Engineer: The target is a bacterial MarR family transcriptional regulator: MTEPTPEQIEKLATAFERFTRRFKVAEAAAVMQNSLNPLDIQALLFIDEHPECNLGDVARHLQVALTTMSSSADRLVRREMIERQRPEANRRSVALTITDKGQQVVAGYIDGYRASCKAMLRALDTVDQTEFLRITQQIAKYEG

The starting minibinder is: MSFLFYSEDEAVAYLKLFKEQFIDENGEIDEAAKGEFYDLARYYYRGILSEEEIKRVVERVLA

Here is the predicted structure of the unmutated complex.
């Protein structure tokens, strides 16, 4: 298999730095508008995807301390973005459910992310757009 | 492998955007909040920066 050259690696790193900066700016704007931090947004995204998950599920997914996620959940509850409940089936655990307000925050974050993706694709003609999507899908599936 | 253009300066600038959320009305950060901020930094930079670099970045942000 052909090894990438140092020049190829440098060119990719340079392009990726510019590319990832766009996503960081969009993420920062979304979190600052809602007085959250990036971990809060990631927790909110996970809870949106996994209704009635518990705090441990979120902490394991994000690979952070349970105390950190407890603080994050407290913040999200205070801002009315999630609710806590004790399911009848297991009253010793606390289930987390996203609210309408939380879903609006998630939607705003996703819109910013999608806007960055749109800008990237608009830099390419149709043939390159098709190839870029194929290549990025291939890379996304690769375990490395 | 870390990106060539990835720097501690960029990490400091990015994390400063969130600093105010961990600071009380007197401009101070308690130990619990400091721990949470450190977890935030580690979430984004583990595998990119070493633990020593992450610690240095956090100290620079909170200075």
């Amino acid at each position: 298999m052909t090894e990438p050259t140092p020049e190829q690696i440098e060119k990719l790193a340079t392009a990726f730095e510019r590319f990832t900066r766009r996503f960081k700016v969009a993420e920062a704007a979304a979190v600052m508008q809602n007085s959250l931090n990036p971990l809060d947004i990631q927790a909110l995204l996970f809870i949106d995807e996994h209704p009635e998950c518990n705090l441990g599920d979120v902490a394991r997914h994000l690979q952070v301390a349970l105390t950190t996620m407890s603080s994050s959940a407290d913040r999200l509850v205070r801002r009315e973005m999630i609710e806590r409940q004790r399911p009848e089936a297991n009253r010793r655990s606390v289930a987390l459910t996203i609210t309408d307000k939380g879903q609006q925050v998630v939607a705003g974050y996703i819109d910013g992310y999608r806007a960055s993706c749109k800008a990237m694709l608009r830099a390419l003609d149709t043939v390159d757009q098709t190839e870029f999507l194929r290549i990025t899908q291939q890379i996304a599936k690769y375990e490395g | 492998m870390s990106f060539l253009f990835y720097s501690e300066d960029e990490a400091v600038a990015y994390l400063k955007l969130f600093k105010e959320q961990f600071i009380d009305e007197n401009g101070e950060i308690d130990e619990a909040a400091k721990g949470e901020f450190y977890d935030l930094a580690r979430y984004y930079y583990r595998g990119i920066l070493s633990e020593e670099e992450i610690k240095r970045v956090v100290e620079r942000v909170l200075a």

Analyst: All structures and binding effects here are computed predictions, not measurements.

Engineer: Binder Leu40, in helix 2, packs against target Pro38 and Leu39. How would L40H change the interaction?

Analyst: It is predicted to weaken it. No reliable pose emerges, perhaps because polar histidine suits this hydrophobic patch poorly.

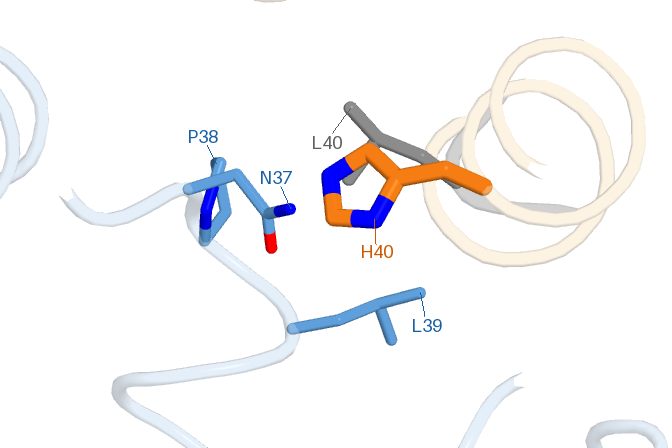
L40H overlaid on the earlier pose, with the old side chain gray, the new orange, and target Asn37, Pro38 and Leu39 blue. Each close-up shows one of several predicted models, with close polar atoms joined by dashes; the description keeps to bonds found in a majority of the models.

Engineer: Binder loop residue Leu4 makes no steady contact. Would L4F tighten or loosen the grip?

Analyst: Neither, the predictions suggest, so leucine stays. Phenylalanine only grazes target Glu17, and hydrogen bonds gained elsewhere bring no clear benefit.

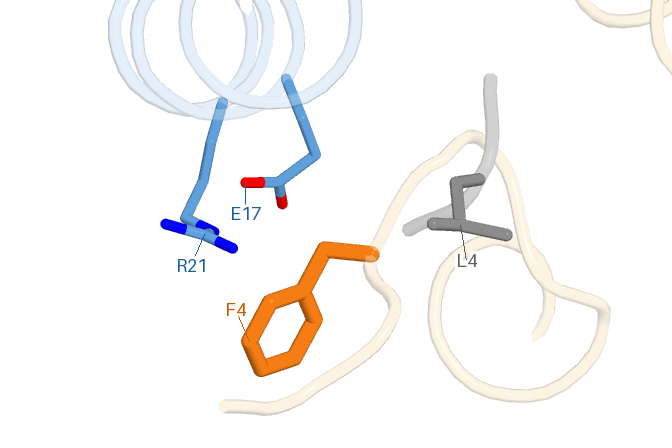
L4F with target Glu17 and Arg21.

Engineer: Binder Phe22, in helix 1, rests against target Asn37. Is F22N beneficial, detrimental or neutral?

Analyst: Detrimental, as modelled. Docking becomes uncertain; small, polar asparagine probably cannot replace the ring's packing surface.

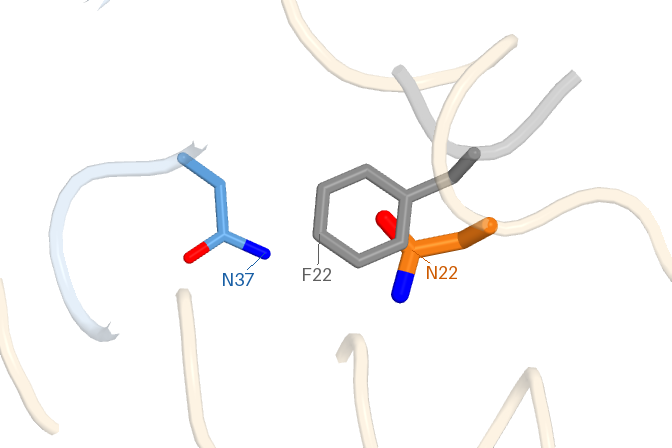
F22N with target Asn37.

Engineer: Binder Phe18 touches target Ala28, Met32, Asn37 and Pro38, and Phe22 touches Asn37. Binder Glu36 pairs with target Arg75, while Tyr43 covers target Leu39, Gln42 and Leu62. How would F18Y, F22L, E36R and Y43I together change binding?

Analyst: They are expected to weaken it, leaving no dependable pose. Repulsion from target Arg75 is plausible, but no mutation is isolated.

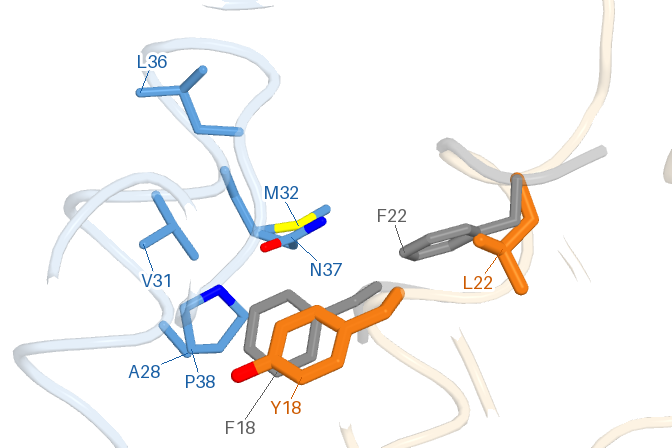
F18Y and F22L overlaid on the earlier pose, near target Met32, Asn37 and Pro38.

Engineer: Binder Gln21, in helix 1, hydrogen-bonds to the backbone of target Leu36 and Asn37. In the binder's loops, Tyr6 grazes target Lys24, while Asp30 and Gly47 lack steady contacts. Would Y6F, Q21E, D30N and G47P tighten or loosen the grip?

Analyst: Loosen it, by prediction. The mutant cannot be placed confidently. Glutamate cannot donate hydrogen bonds as glutamine does, though proline might also distort its loop.

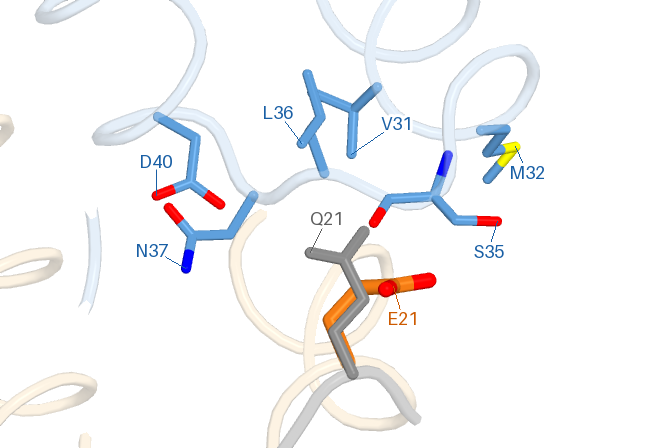
Q21E with target Leu36, Asn37 and Asp40.

Engineer: Binder Tyr44, in helix 2, hydrogen-bonds to target Glu27 and touches Pro38. Choose a label for Y44R: beneficial, detrimental or neutral.

Analyst: Beneficial in the predictions, making this the current lead. Arginine lies against target Lys24 and forms a salt bridge with Glu27, so complementary charge probably helps.

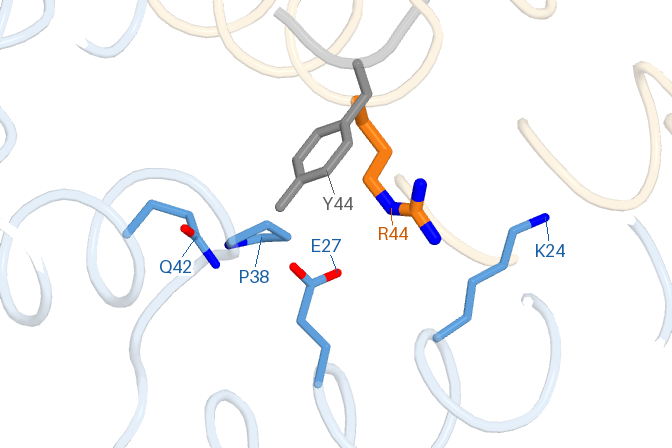
Y44R with target Lys24, Glu27 and Pro38.

Engineer: Next door, binder Tyr43 contacts target Leu39, Gln42 and Leu62. How would Y43V change the interaction?

Analyst: It is predicted to strengthen it, and joins Y44R in the current lead. Valine keeps target Leu39 and Gln42 but loses Leu62, while binder Arg42 gains a hydrogen bond to target Gln63's backbone. Less bulk may let the helix settle better.

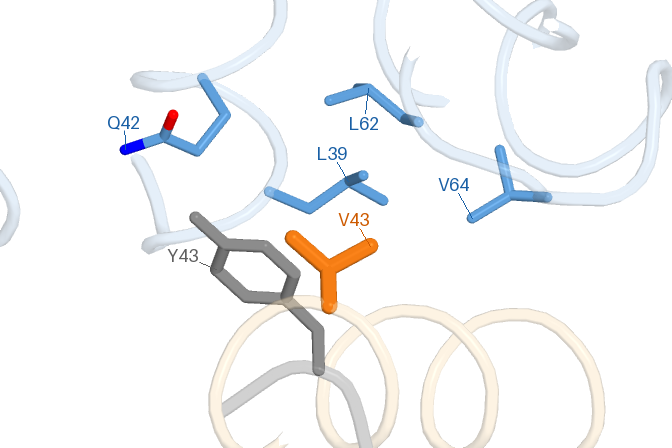
Y43V with target Leu39, Gln42 and Leu62.

Engineer: Binder Tyr14 and Arg44 bond to target Glu27 and, like binder Phe18, touch target Pro38. Binder Gly35 grazes target Thr68. Would Y14L, F18L, G35E and R44Y tighten or loosen the grip?

Analyst: Loosen it greatly, as modelled. Both bonds to Glu27 vanish, although binder Tyr44 hydrogen-bonds to target Lys24. The leucines also cover less target than the helix 1 rings they replace. Any of these losses could contribute.

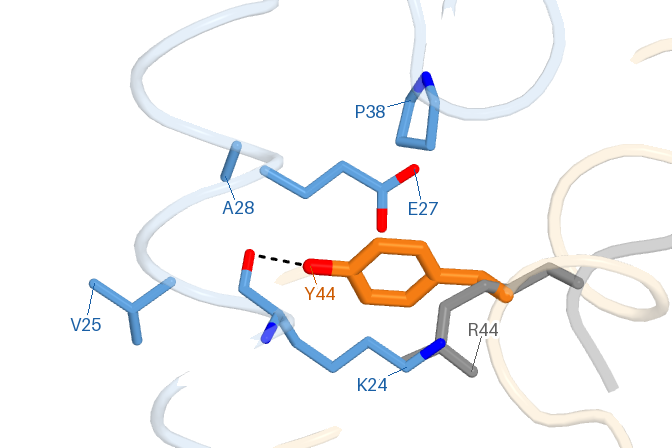
R44Y with target Lys24, Glu27 and Pro38.

Engineer: Binder Arg44 pairs with target Glu27 and touches Pro38. Is R44K beneficial, detrimental or neutral?

Analyst: Neutral, by prediction, so arginine stays. Lysine keeps both contacts, suggesting that either long, positive side chain serves.

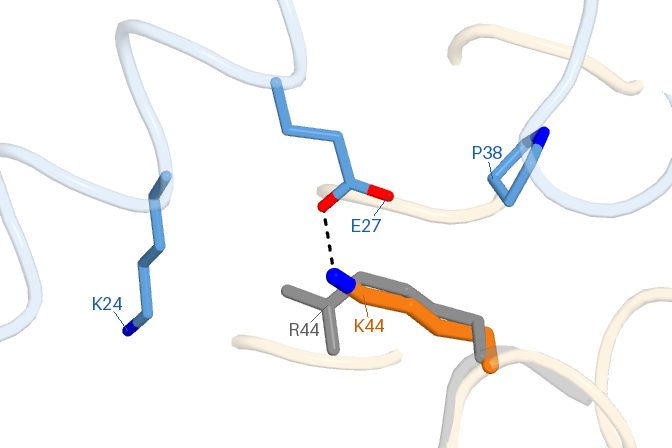
R44K with target Lys24, Glu27 and Pro38.

Engineer: In the binder's helices, Ala13, Lys34 and Tyr38 lack steady contacts, and Gly35 brushes target Thr68. How would A13E, K34A, G35N and Y38L change binding?

Analyst: They are expected to strengthen it, and all four enter the current lead. The contacts don't explain why: binder Asn35 only brushes Thr68, the others still make no steady contact, and binder Arg42 loses its bond to target Gln63.

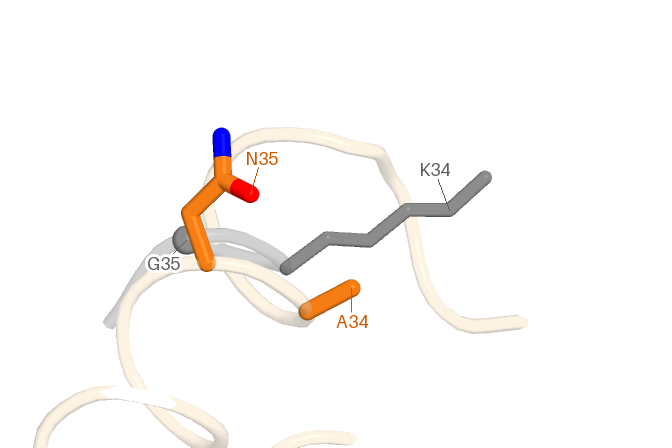
G35N and K34A, with no target residue close enough to draw.

Engineer: Binder Phe5 touches target Ala13 and Phe16, and its loop neighbour Tyr6 grazes target Lys24. Binder Tyr14 bonds to target Glu27 and shares target Ala28 and Pro38 with binder Phe18. Would F5Y, Y6V, Y14F and F18Y tighten or loosen the grip?

Analyst: Loosen it, the predictions say. On the binder, Phe14 keeps only target Pro38, Tyr5 and Val6 make little or no contact, and Tyr18 still packs broadly. Losing the hydroxyl that reaches Glu27 may matter, but its effect isn't isolated.

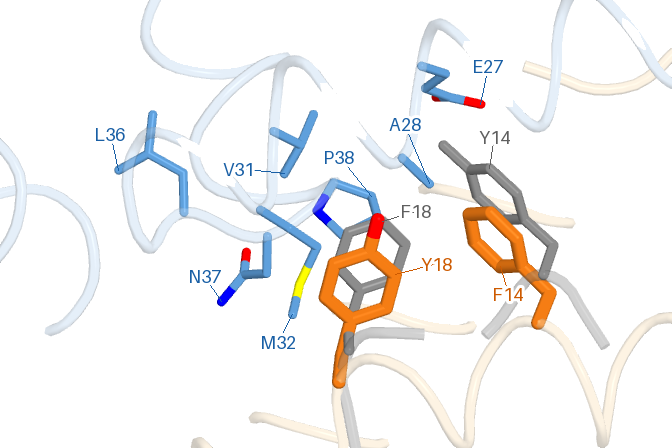
F18Y and Y14F with target Glu27, Met32 and Pro38.

Engineer: Binder loop residue Arg46 hydrogen-bonds to the backbone of target Leu62 and Gln63, and to Gln63's side chain. Is R46D beneficial, detrimental or neutral?

Analyst: Detrimental, as computed. Aspartate holds no steady contact, probably because it is short and cannot donate hydrogen bonds to carbonyls.

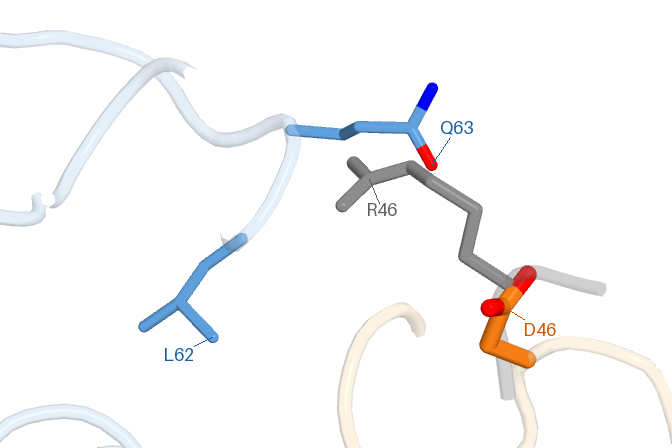
R46D with target Leu62 and Gln63.

Engineer: Binder Glu36, in helix 2, touches target Thr68 and forms a salt bridge with Arg75. How would E36K change the interaction?

Analyst: It is predicted to weaken it greatly. No convincing pose remains; reversing the charge likely turns attraction to Arg75 into repulsion.

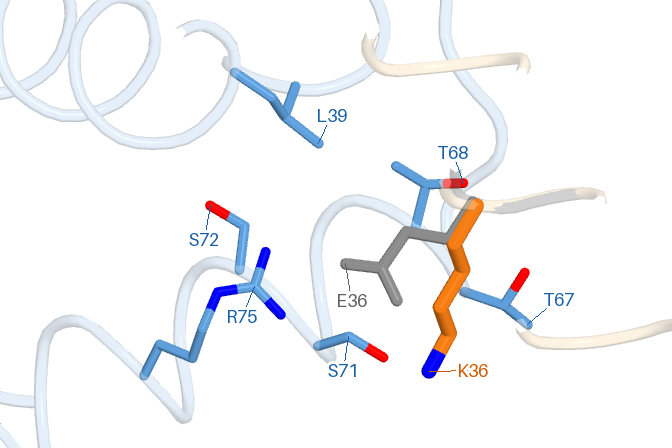
E36K overlaid on the earlier pose, near target Thr68 and Arg75.

Engineer: Binder Phe18, in helix 1, nestles among target Ala28, Met32, Asn37 and Pro38. Would F18I tighten or loosen the grip?

Analyst: Loosen it sharply, as modelled. Isoleucine retains only Pro38, and binder Tyr14 loses target Lys24 and Glu27. The broad ring seems to fill this patch and help position its neighbour.

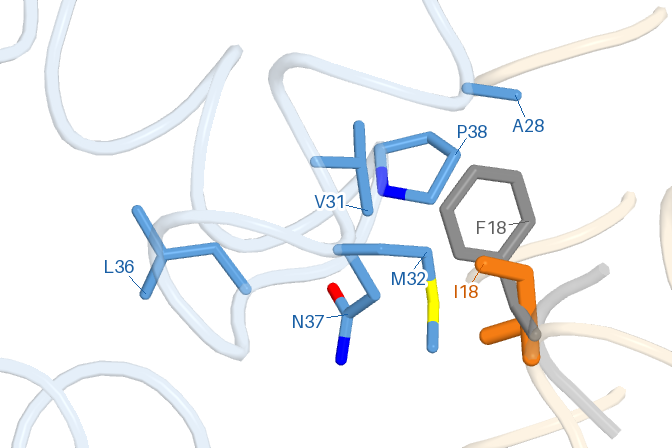
F18I with target Ala28, Met32, Asn37 and Pro38.

Engineer: Binder Ser7 has no steady contact, and Glu10 sits near like-charged target Glu17. Binder Tyr14 and Glu36 bond to target Glu27 and Arg75, respectively. Are S7V, E10T, Y14E and E36S together beneficial, detrimental or neutral?

Analyst: Strongly detrimental, by prediction. Binder Thr10 and Ser36 hydrogen-bond to target Glu17 and Thr68, respectively, but the Glu27 and Arg75 bonds disappear, and binder Glu14 scarcely reaches the target. Those losses probably outweigh the gains.

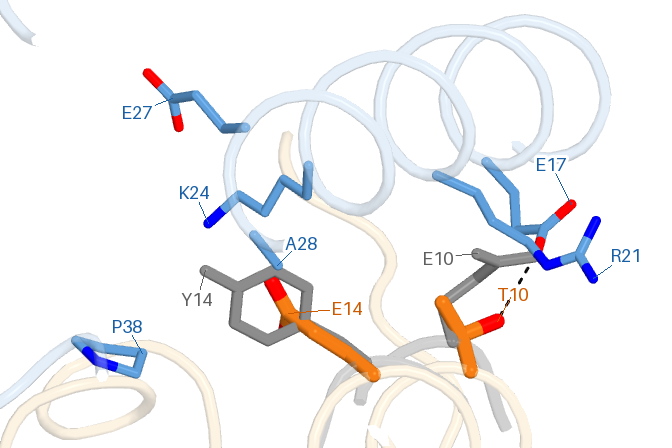
Y14E and E10T with target Glu17, Arg21, Lys24 and Glu27.

Engineer: Binder Tyr14 bonds to target Glu27, binder Leu40 and Val43 touch target Leu39, and binder Arg46 holds target Leu62 and Gln63. How would Y14L, L40F, V43I and R46N change binding?

Analyst: They are expected to weaken it greatly, with no trustworthy pose. Lost hydrogen bonds and crowding around Leu39 are both possible, but cannot be separated.

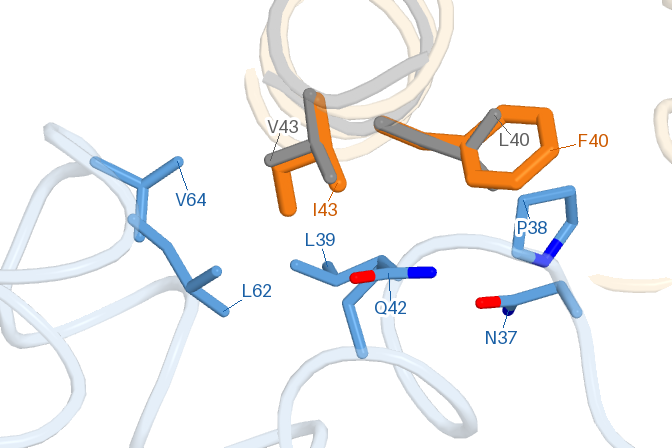
V43I and L40F overlaid on the earlier pose, near target Pro38, Leu39 and Gln42.

Engineer: Which design comes out best overall?

Analyst: The one carrying A13E, K34A, G35N, Y38L, Y43V and Y44R: MSFLFYSEDEAVEYLKLFKEQFIDENGEIDEAAANEFLDLARVRYRGILSEEEIKRVVERVLA

It is predicted to be far better than the start, with moderate confidence in its interface.

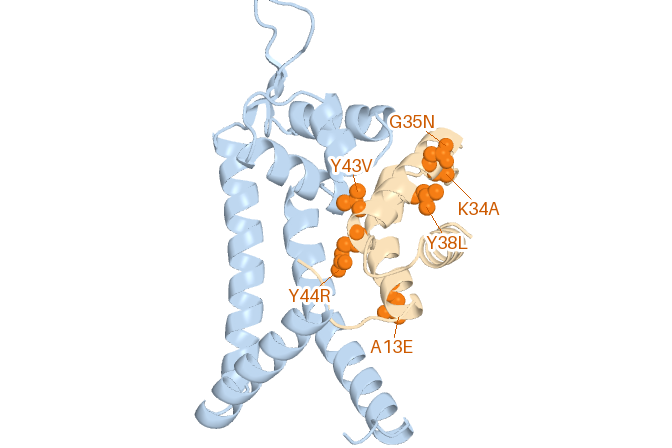
The final complex, with the target pale blue, the binder pale orange, and side chains that differ from the start as orange spheres.

Engineer: What does this target want from a binder?

Analyst: In helix 1, the predictions favor aromatic Phe18 against target Ala28, Met32 and Pro38, and keeping Phe22. Binder Tyr14 and Gln21 offer hydrogen bonds to target Glu27 and the Leu36–Asn37 loop, though neither is mutated alone.

In helix 2, they favor a negative charge at 36 for target Arg75 and a positive one at 44 for target Glu27. Between them, hydrophobic Leu40 and compact Val43 cover target Leu39. Binder Asp39, never varied, bonds to target Thr68, and a long hydrogen-bond donor at 46 reaches the backbone of target Leu62 and Gln63.

They disfavor reversing the charge at binder positions 36 or 46, replacing the ring at 18 with a branched aliphatic side chain, and putting polar residues such as asparagine at 22 or histidine at 40.